Student: The target is a bacterial PTS EIIA type-2 domain-containing protein.

Target sequence: MELFREDLIKLKYFALDKKSCLSEMVEYLVEKNIVKSHDDFFRAIMERESIMSTGIGKGVAIPHARSNVVNEFKILVYILDNELDFEAIDEQPVKIIFMIAVPEAKKEEYMKVLSSISNFLRAEEKREKLLHLSDKKEILKILKEIES

Starting binder: MTSAEIAGMKEKYDAKIKQVKTKREANALFEELFNMYDAVDSDELDRALENLIDKLLTHRLWLPNDQ

Modelled complex:
């Protein structure tokens, strides 16, 4: 299943704050026809965030939601130019955001993909590559490891 | 399942997640929760299981590599 696309990787993004960054990411997914409704998906993301921050530590956040307004199972990747306060569980700023948009019918795939992403992100080498590579094609090759 | 039964299930698995010490234990508990999740047809239970799995995967992220 194709989760990543080159046009869904954004480098050197300057994030003003958590809420505005997440809203902008959702708007980009709408622009790409991955999500039908900004407000509905943003609400789903923020409802999930309110339970426990998806800033899971080590500079990474994985905002995610399953919703009937999602057309395609896709992951939007932002590599930030600054450090963002994401209310992360280790109280450290975030520089890598994986926004995971999940169609309502993809329950099995959803949990498997979350497990694969979190396992990938355990590796400091992978996180360091995402932070320092400037070629989206090379970043995409590394991210394709999550798809297998 | 009733809301009370869902609350009891959440409490049980919250405790189980906290007791996980190795990746092998985390993966085994993930399979148990995933099998329940795959079978669900209730919105409330569905979200509760998603939240438990999310907690488990976050806990697993911080487990030692050799365990």
């Amino acid at each position: 299943m194709e989760l990543f696309r080159e046009d869904l990787i954004k480098l050197k993004y300057f994030a003003l704050d958590k809420k505005s960054c997440l809203s902008e990411m959702v708007e980009y997914l709408v622009e790409k026809n991955i999500v039908k409704s900004h407000d509905d998906f943003f609400r789903a993301i923020m409802e999930r965030e309110s339970i426990m921050s998806t800033g899971i530590g080590k500079g990474v956040a994985i905002p995610h939601a399953r919703s009937n307004v999602v057309n395609e199972f896709k992951i939007l990747v932002y590599i930030l130019d600054n450090e963002l306060d994401f209310e992360a569980i280790d109280e450290q700023p975030v520089k890598i955001i994986f926004m995971i948009a999940v169609p309502e019918a993809k329950k099995e795939e959803y949990m498997k993909v979350l497990s694969s992403i979190s396992n990938f992100l355990r590796a400091e080498e992978k996180r360091e590559k995402l932070l320092h590579l400037s070629d989206k094609k090379e970043i995409l090759k590394i991210l394709k490891e999550i798809e297998s | 399942m009733t809301s009370a039964e869902i609350a009891g299930m959440k409490e049980k698995y919250d405790a189980k997640i906290k007791q996980v010490k190795t990746k092998r234990e985390a993966n085994a508990l993930f399979e148990e929760l995933f099998n329940m999740y795959d079978a669900v047809d209730s919105d409330e239970l569905d979200r509760a299981l998603e939240n438990l799995i999310d907690k488990l995967l976050t806990h697993r992220l911080w487990l030692p590599n050799d365990q």

Tutor: Every structure and outcome here is a computed prediction, with nothing measured in a lab.

Student: What does R60V do to the binder in the first trial?

Tutor: It ranks worse. Arg60, on binder helix 3, hydrogen-bonds to the target's Ser115 and Ser118, and through its backbone to Arg122. The variant cannot be placed reliably, but valine's short, nonpolar side chain presumably forfeits the serine bonds.

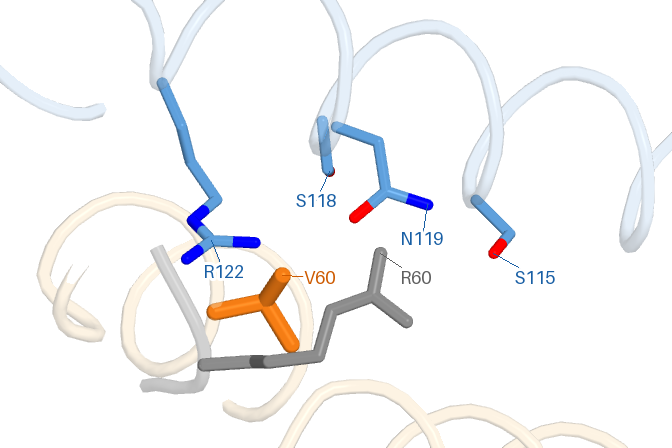
R60V beside target Ser115, Ser118 and Arg122, with the old side chain gray, the new one orange and the target's residues blue. Dashes in these pictures mark polar contacts in a single prediction; only those that persist from model to model count as bonds in the text.

Student: What about F34V, V40Q and E50W together?

Tutor: They are expected to hurt. Originally, the binder's Phe34 rests against target Glu108, Met111 and Lys112, its Val40 backbone bonds to target Lys107, and its Glu50 pairs with target Arg66. No dependable arrangement emerges afterward, so the cause stays open.

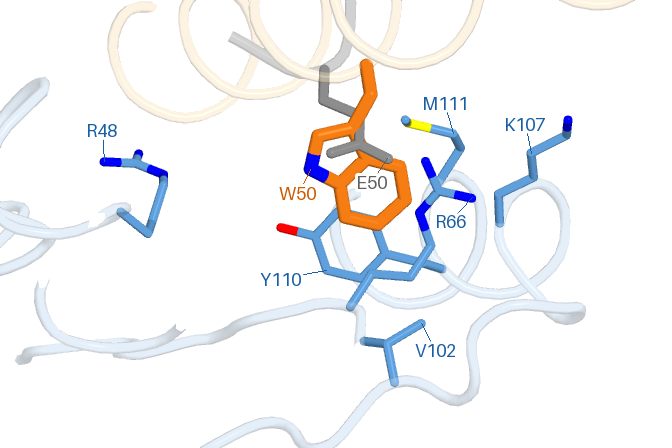
E50W among target Arg48, Arg66, Tyr110 and Met111.

Student: And K23L, on helix 2?

Tutor: That ranks far better and becomes the parent sequence, on which further edits are made. The binder's Lys23 holds a positive charge near the target's positive Arg122, whereas leucine lies against that arginine. Relief of repulsion is the likely benefit.

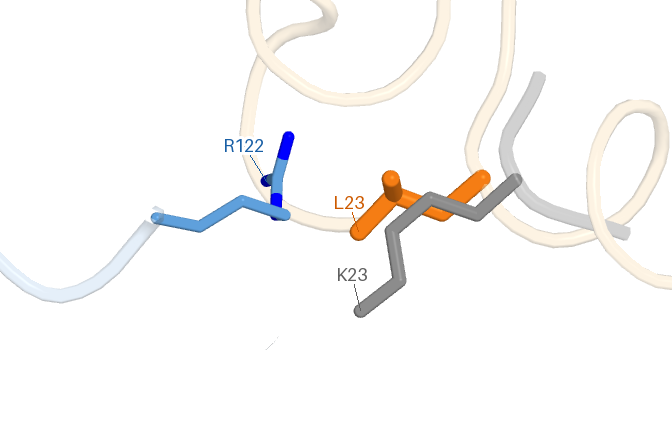
K23L next to target Arg122.

Student: How does W62N fare?

Tutor: It ranks worse, so Trp62 stays. This helix 3 tryptophan hydrogen-bonds to the target's Ile56 backbone and covers its loop residues Gly57, Lys58 and Asp90. Asparagine only grazes the area and seems too small to replace the ring, although neighboring binder residues pick up contacts.

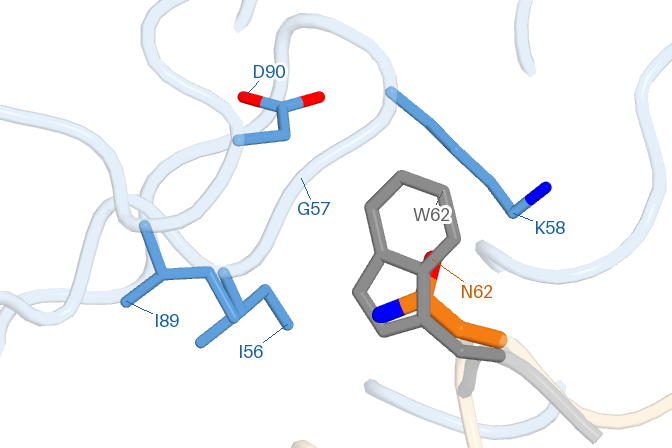
W62N by target Ile56, Gly57, Lys58 and Asp90.

Student: What happens with D46L?

Tutor: The ranking hardly moves, and the edit is not kept. Leucine still touches target Lys107 but gives up aspartate's salt bridges to it and to target Arg66. Those charge pairs therefore appear dispensable.

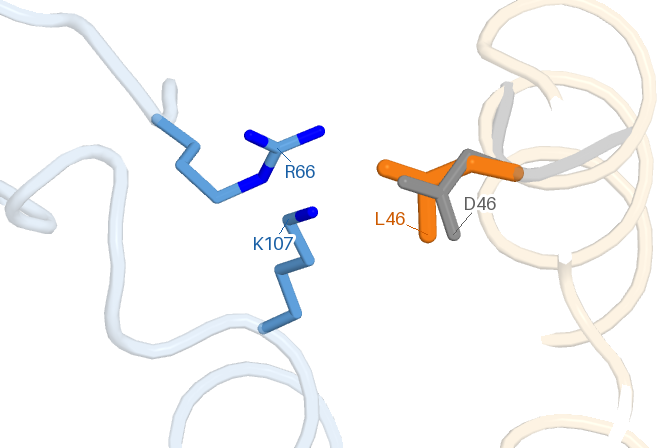
D46L near target Arg66 and Lys107.

Student: And L61Y?

Tutor: It is expected to help and joins the parent sequence. Tyrosine, late in helix 3, retains leucine's contacts with target Ile56, Lys58 and Arg122. It also reaches the target's Leu121 and Gly57, hydrogen-bonding to the glycine's backbone. The larger ring probably fills this space between loop and helix more fully.

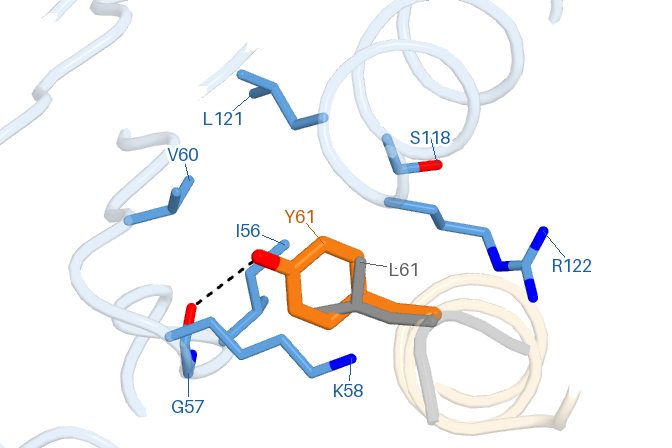
L61Y amid target Ile56, Gly57, Lys58, Leu121 and Arg122.

Student: What comes of Y37F, D46G and L57M?

Tutor: The set ranks worse and is dropped. Without tyrosine's hydroxyl, binder Phe37 keeps target Met111 but loses its bonds to target Lys107. Binder Gly46 makes no lasting contact, and Met57 lacks leucine's contact with target Leu114. A looser hold on Lys107 may matter, though no edit is isolated.

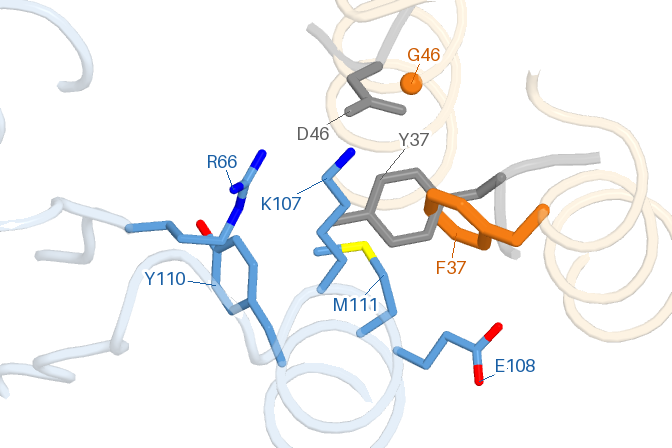
Y37F and D46G around target Arg66, Lys107 and Met111.

Student: How about T58F?

Tutor: It ranks about the same, so threonine remains. Both side chains meet target Met52 and Ile56, and the ring adds target Thr54, Ile62 and His64. Elsewhere, binder Tyr37 loses a backbone bond to target Lys107. Broader contact need not improve a design.

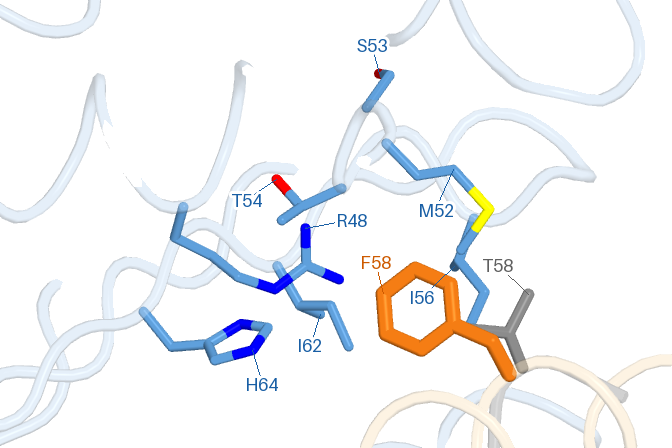
T58F with target Met52, Thr54, Ile56, Ile62 and His64.

Student: What do V40A, D46T and D54S do?

Tutor: Together they rank better, and all enter the parent sequence. Binder Ala40 loses a backbone bond to target Lys107, while Thr46 touches that lysine without aspartate's salt bridges. Binder Ser54 trades a salt bridge with target Arg48 for a hydrogen bond and still bonds to target His64. Binder Lys55 also settles against target Met52. These contacts do not clearly explain the gain.

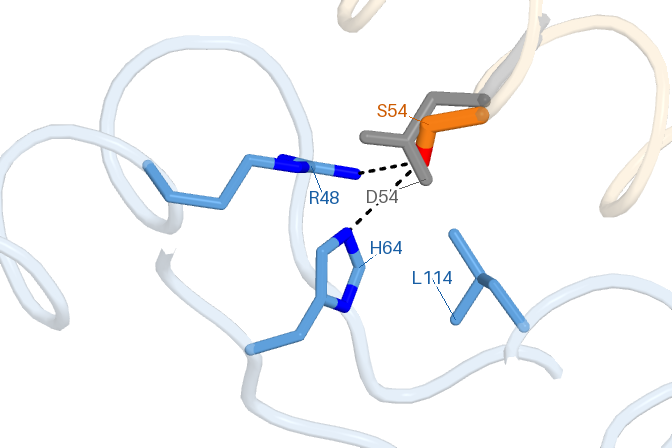
D54S beside target Arg48, His64 and Leu114.

Student: And Y37F with E50V and N65L?

Tutor: This trial ranks far worse and is discarded. Binder Val50 loses glutamate's salt bridge to target Arg66 and its contact with target Tyr110. Binder Phe37 drops the bond to the target's Lys107 backbone, and binder Leu65 touches target Arg122 without hydrogen-bonding. Removing these polar links at once plausibly accounts for the fall.

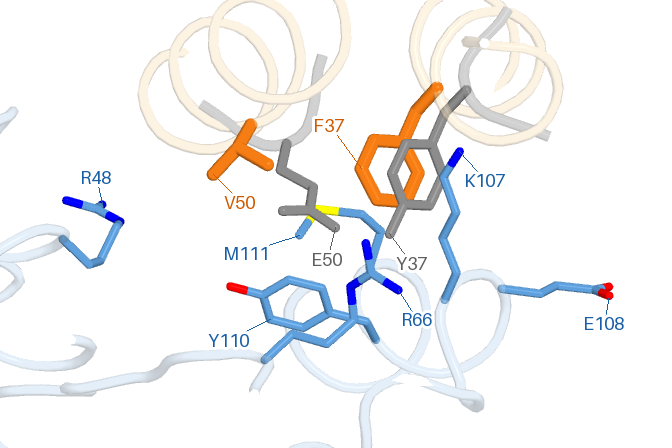
Y37F and E50V near target Arg66, Lys107, Tyr110 and Met111.

Student: What does L23Y change?

Tutor: Little in the ranking, so leucine stays. Tyrosine still leans on target Arg122 and adds a hydrogen bond to target Asn119, to no evident advantage. That fits the idea that losing lysine's charge is what counts.

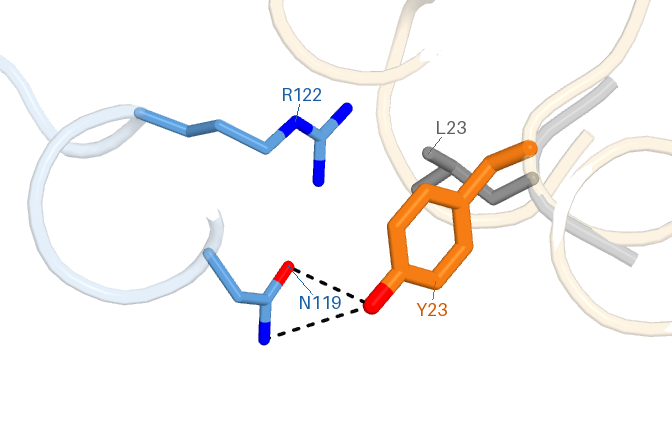
L23Y next to target Asn119 and Arg122.

Student: And N51M?

Tutor: It is expected neither to help nor to hurt, and is left out. Methionine lies against target Arg48 and Ile51, which asparagine only brushes. That may be offset by binder Ser54 losing its bond to target His64, and binder Thr58 its contact with target Met52.

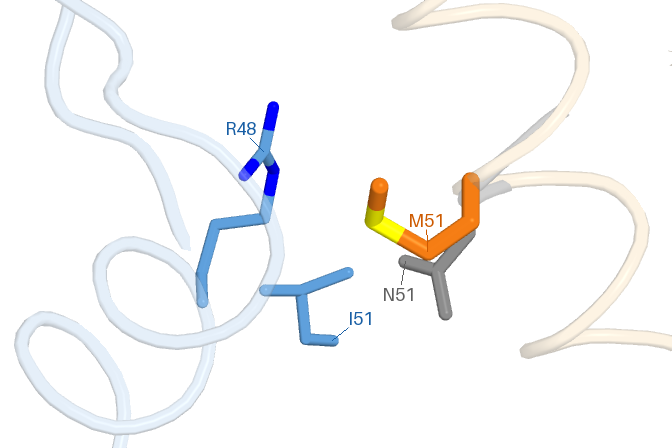
N51M by target Arg48 and Ile51.

Student: Where does N65D rank?

Tutor: About level with the parent sequence, which stands. In the binder's tail, a hydrogen bond to target Arg122 becomes a salt bridge. Near a chain end, flexibility and competing water may limit the value of a charge pair.

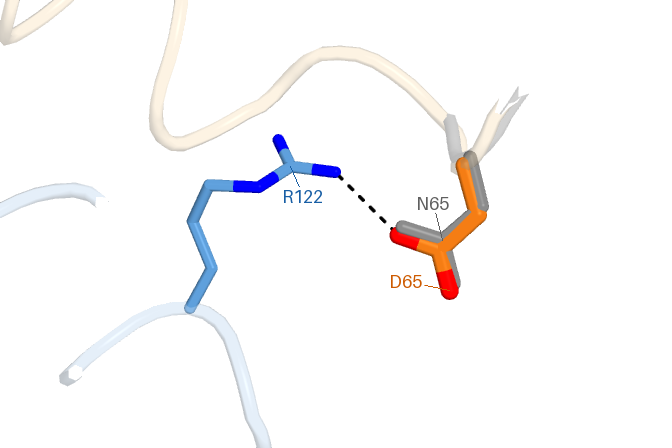
N65D beside target Arg122.

Student: What about D38K, Y61F and N65E?

Tutor: They make no real difference, and none is kept. Binder Lys38 removes a like-charge pairing with target Glu108, and binder Glu65 forms a salt bridge with target Arg122. Binder Phe61 retains tyrosine's packing without the bond to target Gly57. The ring may matter more than the hydroxyl, although opposing effects could be cancelling.

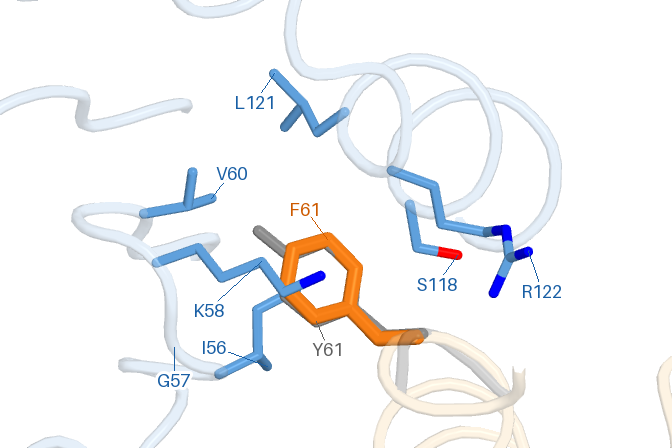
Y61F amid target Ile56, Gly57, Lys58, Leu121 and Arg122.

Student: How does N51D do?

Tutor: It ranks much the same, and asparagine is retained. Asparagine skims target Arg48 and Ile51, while aspartate skims only the isoleucine and forms no salt bridge. This position looks peripheral.

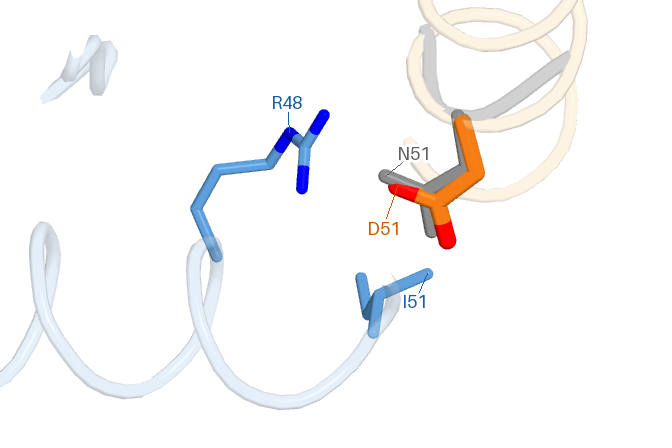
N51D near target Arg48 and Ile51.

Student: And E50P?

Tutor: Proline is expected to hurt, so Glu50 stays. Contact with target Met111 survives, but the links to target Arg66 and Tyr110 go. Further along helix 3, binder Ser54, Lys55 and Thr58 also lose contacts. Proline lacks the backbone hydrogen a helix needs, so distortion may compound the missing salt bridge.

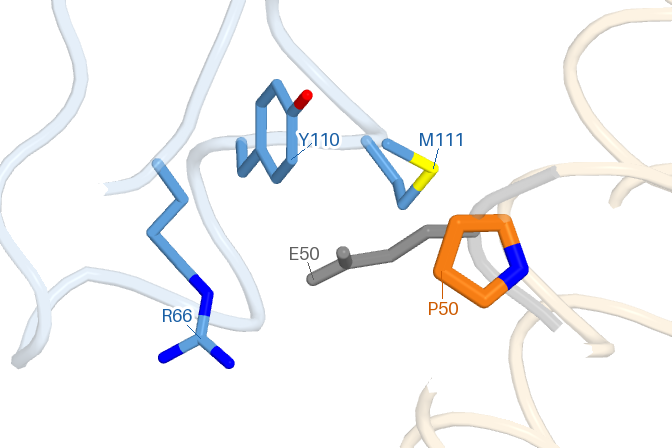
E50P with target Arg66, Tyr110 and Met111.

Student: What follows from L23Q?

Tutor: The ranking is essentially unchanged, and leucine remains. Glutamine also rests on target Arg122, though the backbones of binder Arg60 and Tyr61 lose their bonds to it. With leucine, tyrosine and glutamine comparable, avoiding positive charge seems more important here than being hydrophobic.

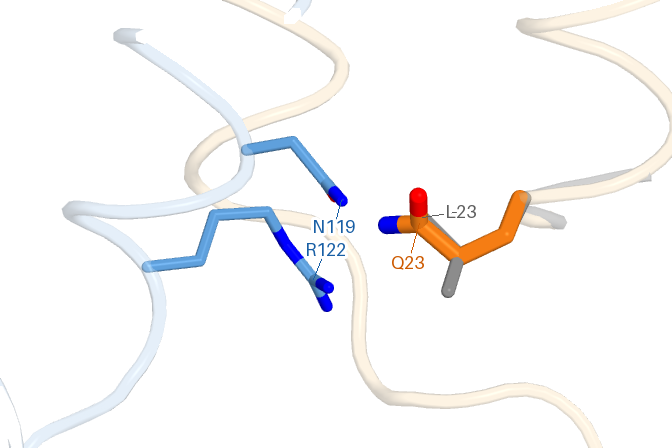
L23Q next to target Asn119 and Arg122.

Student: What about L23E, T58V and W62K?

Tutor: That combination ranks worse and is set aside. Binder Glu23 gains a salt bridge to target Arg122, and valine preserves threonine's contacts with target Met52 and Ile56. Binder Lys62, however, exchanges tryptophan's loop contacts for target Ile89 alone. Given W62N, the missing ring is a reasonable suspect, but the other edits may contribute.

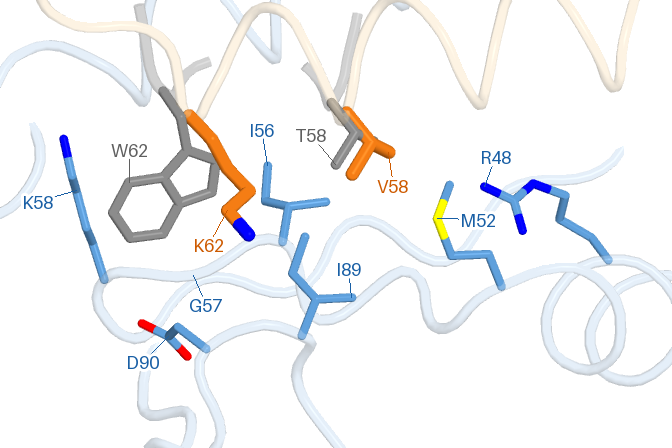
W62K and T58V among target Met52, Ile56, Lys58, Ile89 and Asp90.

Student: And F30N, R47W and R60T?

Tutor: They rank far worse and are not adopted. Binder Asn30 loses phenylalanine's contact with target Ser115, and binder Thr60 loses arginine's bonds to target Ser115 and Ser118. Binder Trp47 abandons links to target Glu104 and Arg66 for packing against target Glu47, Arg48 and Ile51. The lost serine bonds fit the R60V result, though the blame cannot be divided.

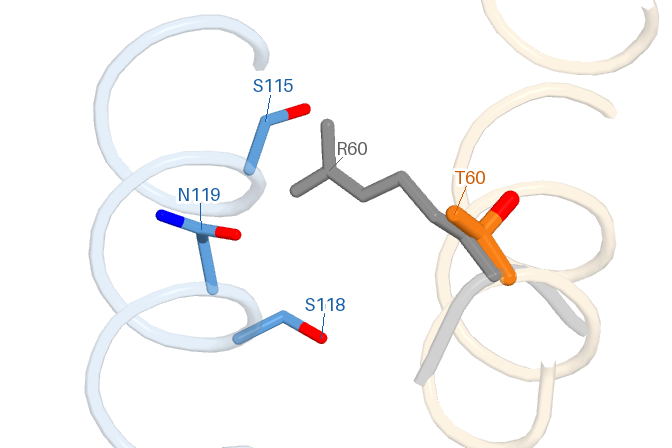
R60T beside target Ser115, Ser118 and Asn119.

Student: Which design is best overall?

Tutor: The one carrying K23L, V40A, D46T, D54S and L61Y. It ranks far better than the start, and its interface is predicted with confidence.

Final binder: MTSAEIAGMKEKYDAKIKQVKTLREANALFEELFNMYDAADSDELTRALENLISKLLTHRYWLPNDQ

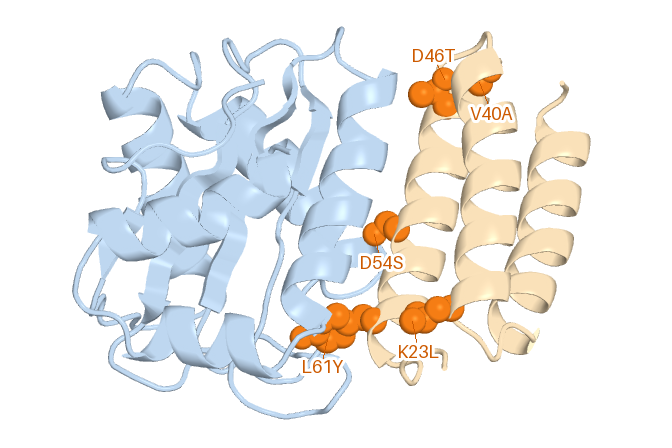
The whole final complex, with the target pale blue, the binder pale orange and side chains that differ from the start as orange spheres.

Student: So what does this target want from a binder?

Tutor: Around the target's Arg122, the predictions favor an uncharged residue at binder position 23 and an aromatic ring at 61. They favor binder Arg60 for bonding to target Ser115 and Ser118, and binder Trp62 for covering the target loop around Gly57.

Further along, they favor binder Glu50 opposite target Arg66. Support for the binder's Phe30, Phe34 and Tyr37, which line the target helix from Lys107 to Ser115, comes only from combined edits, as does support for its small Ala40, Thr46 and Ser54. Binder positions 51, 58 and 65 tolerate the single edits tried, without benefit.

The predictions disfavor lysine at binder position 23, smaller replacements for Arg60 or Trp62, and proline at 50 within helix 3.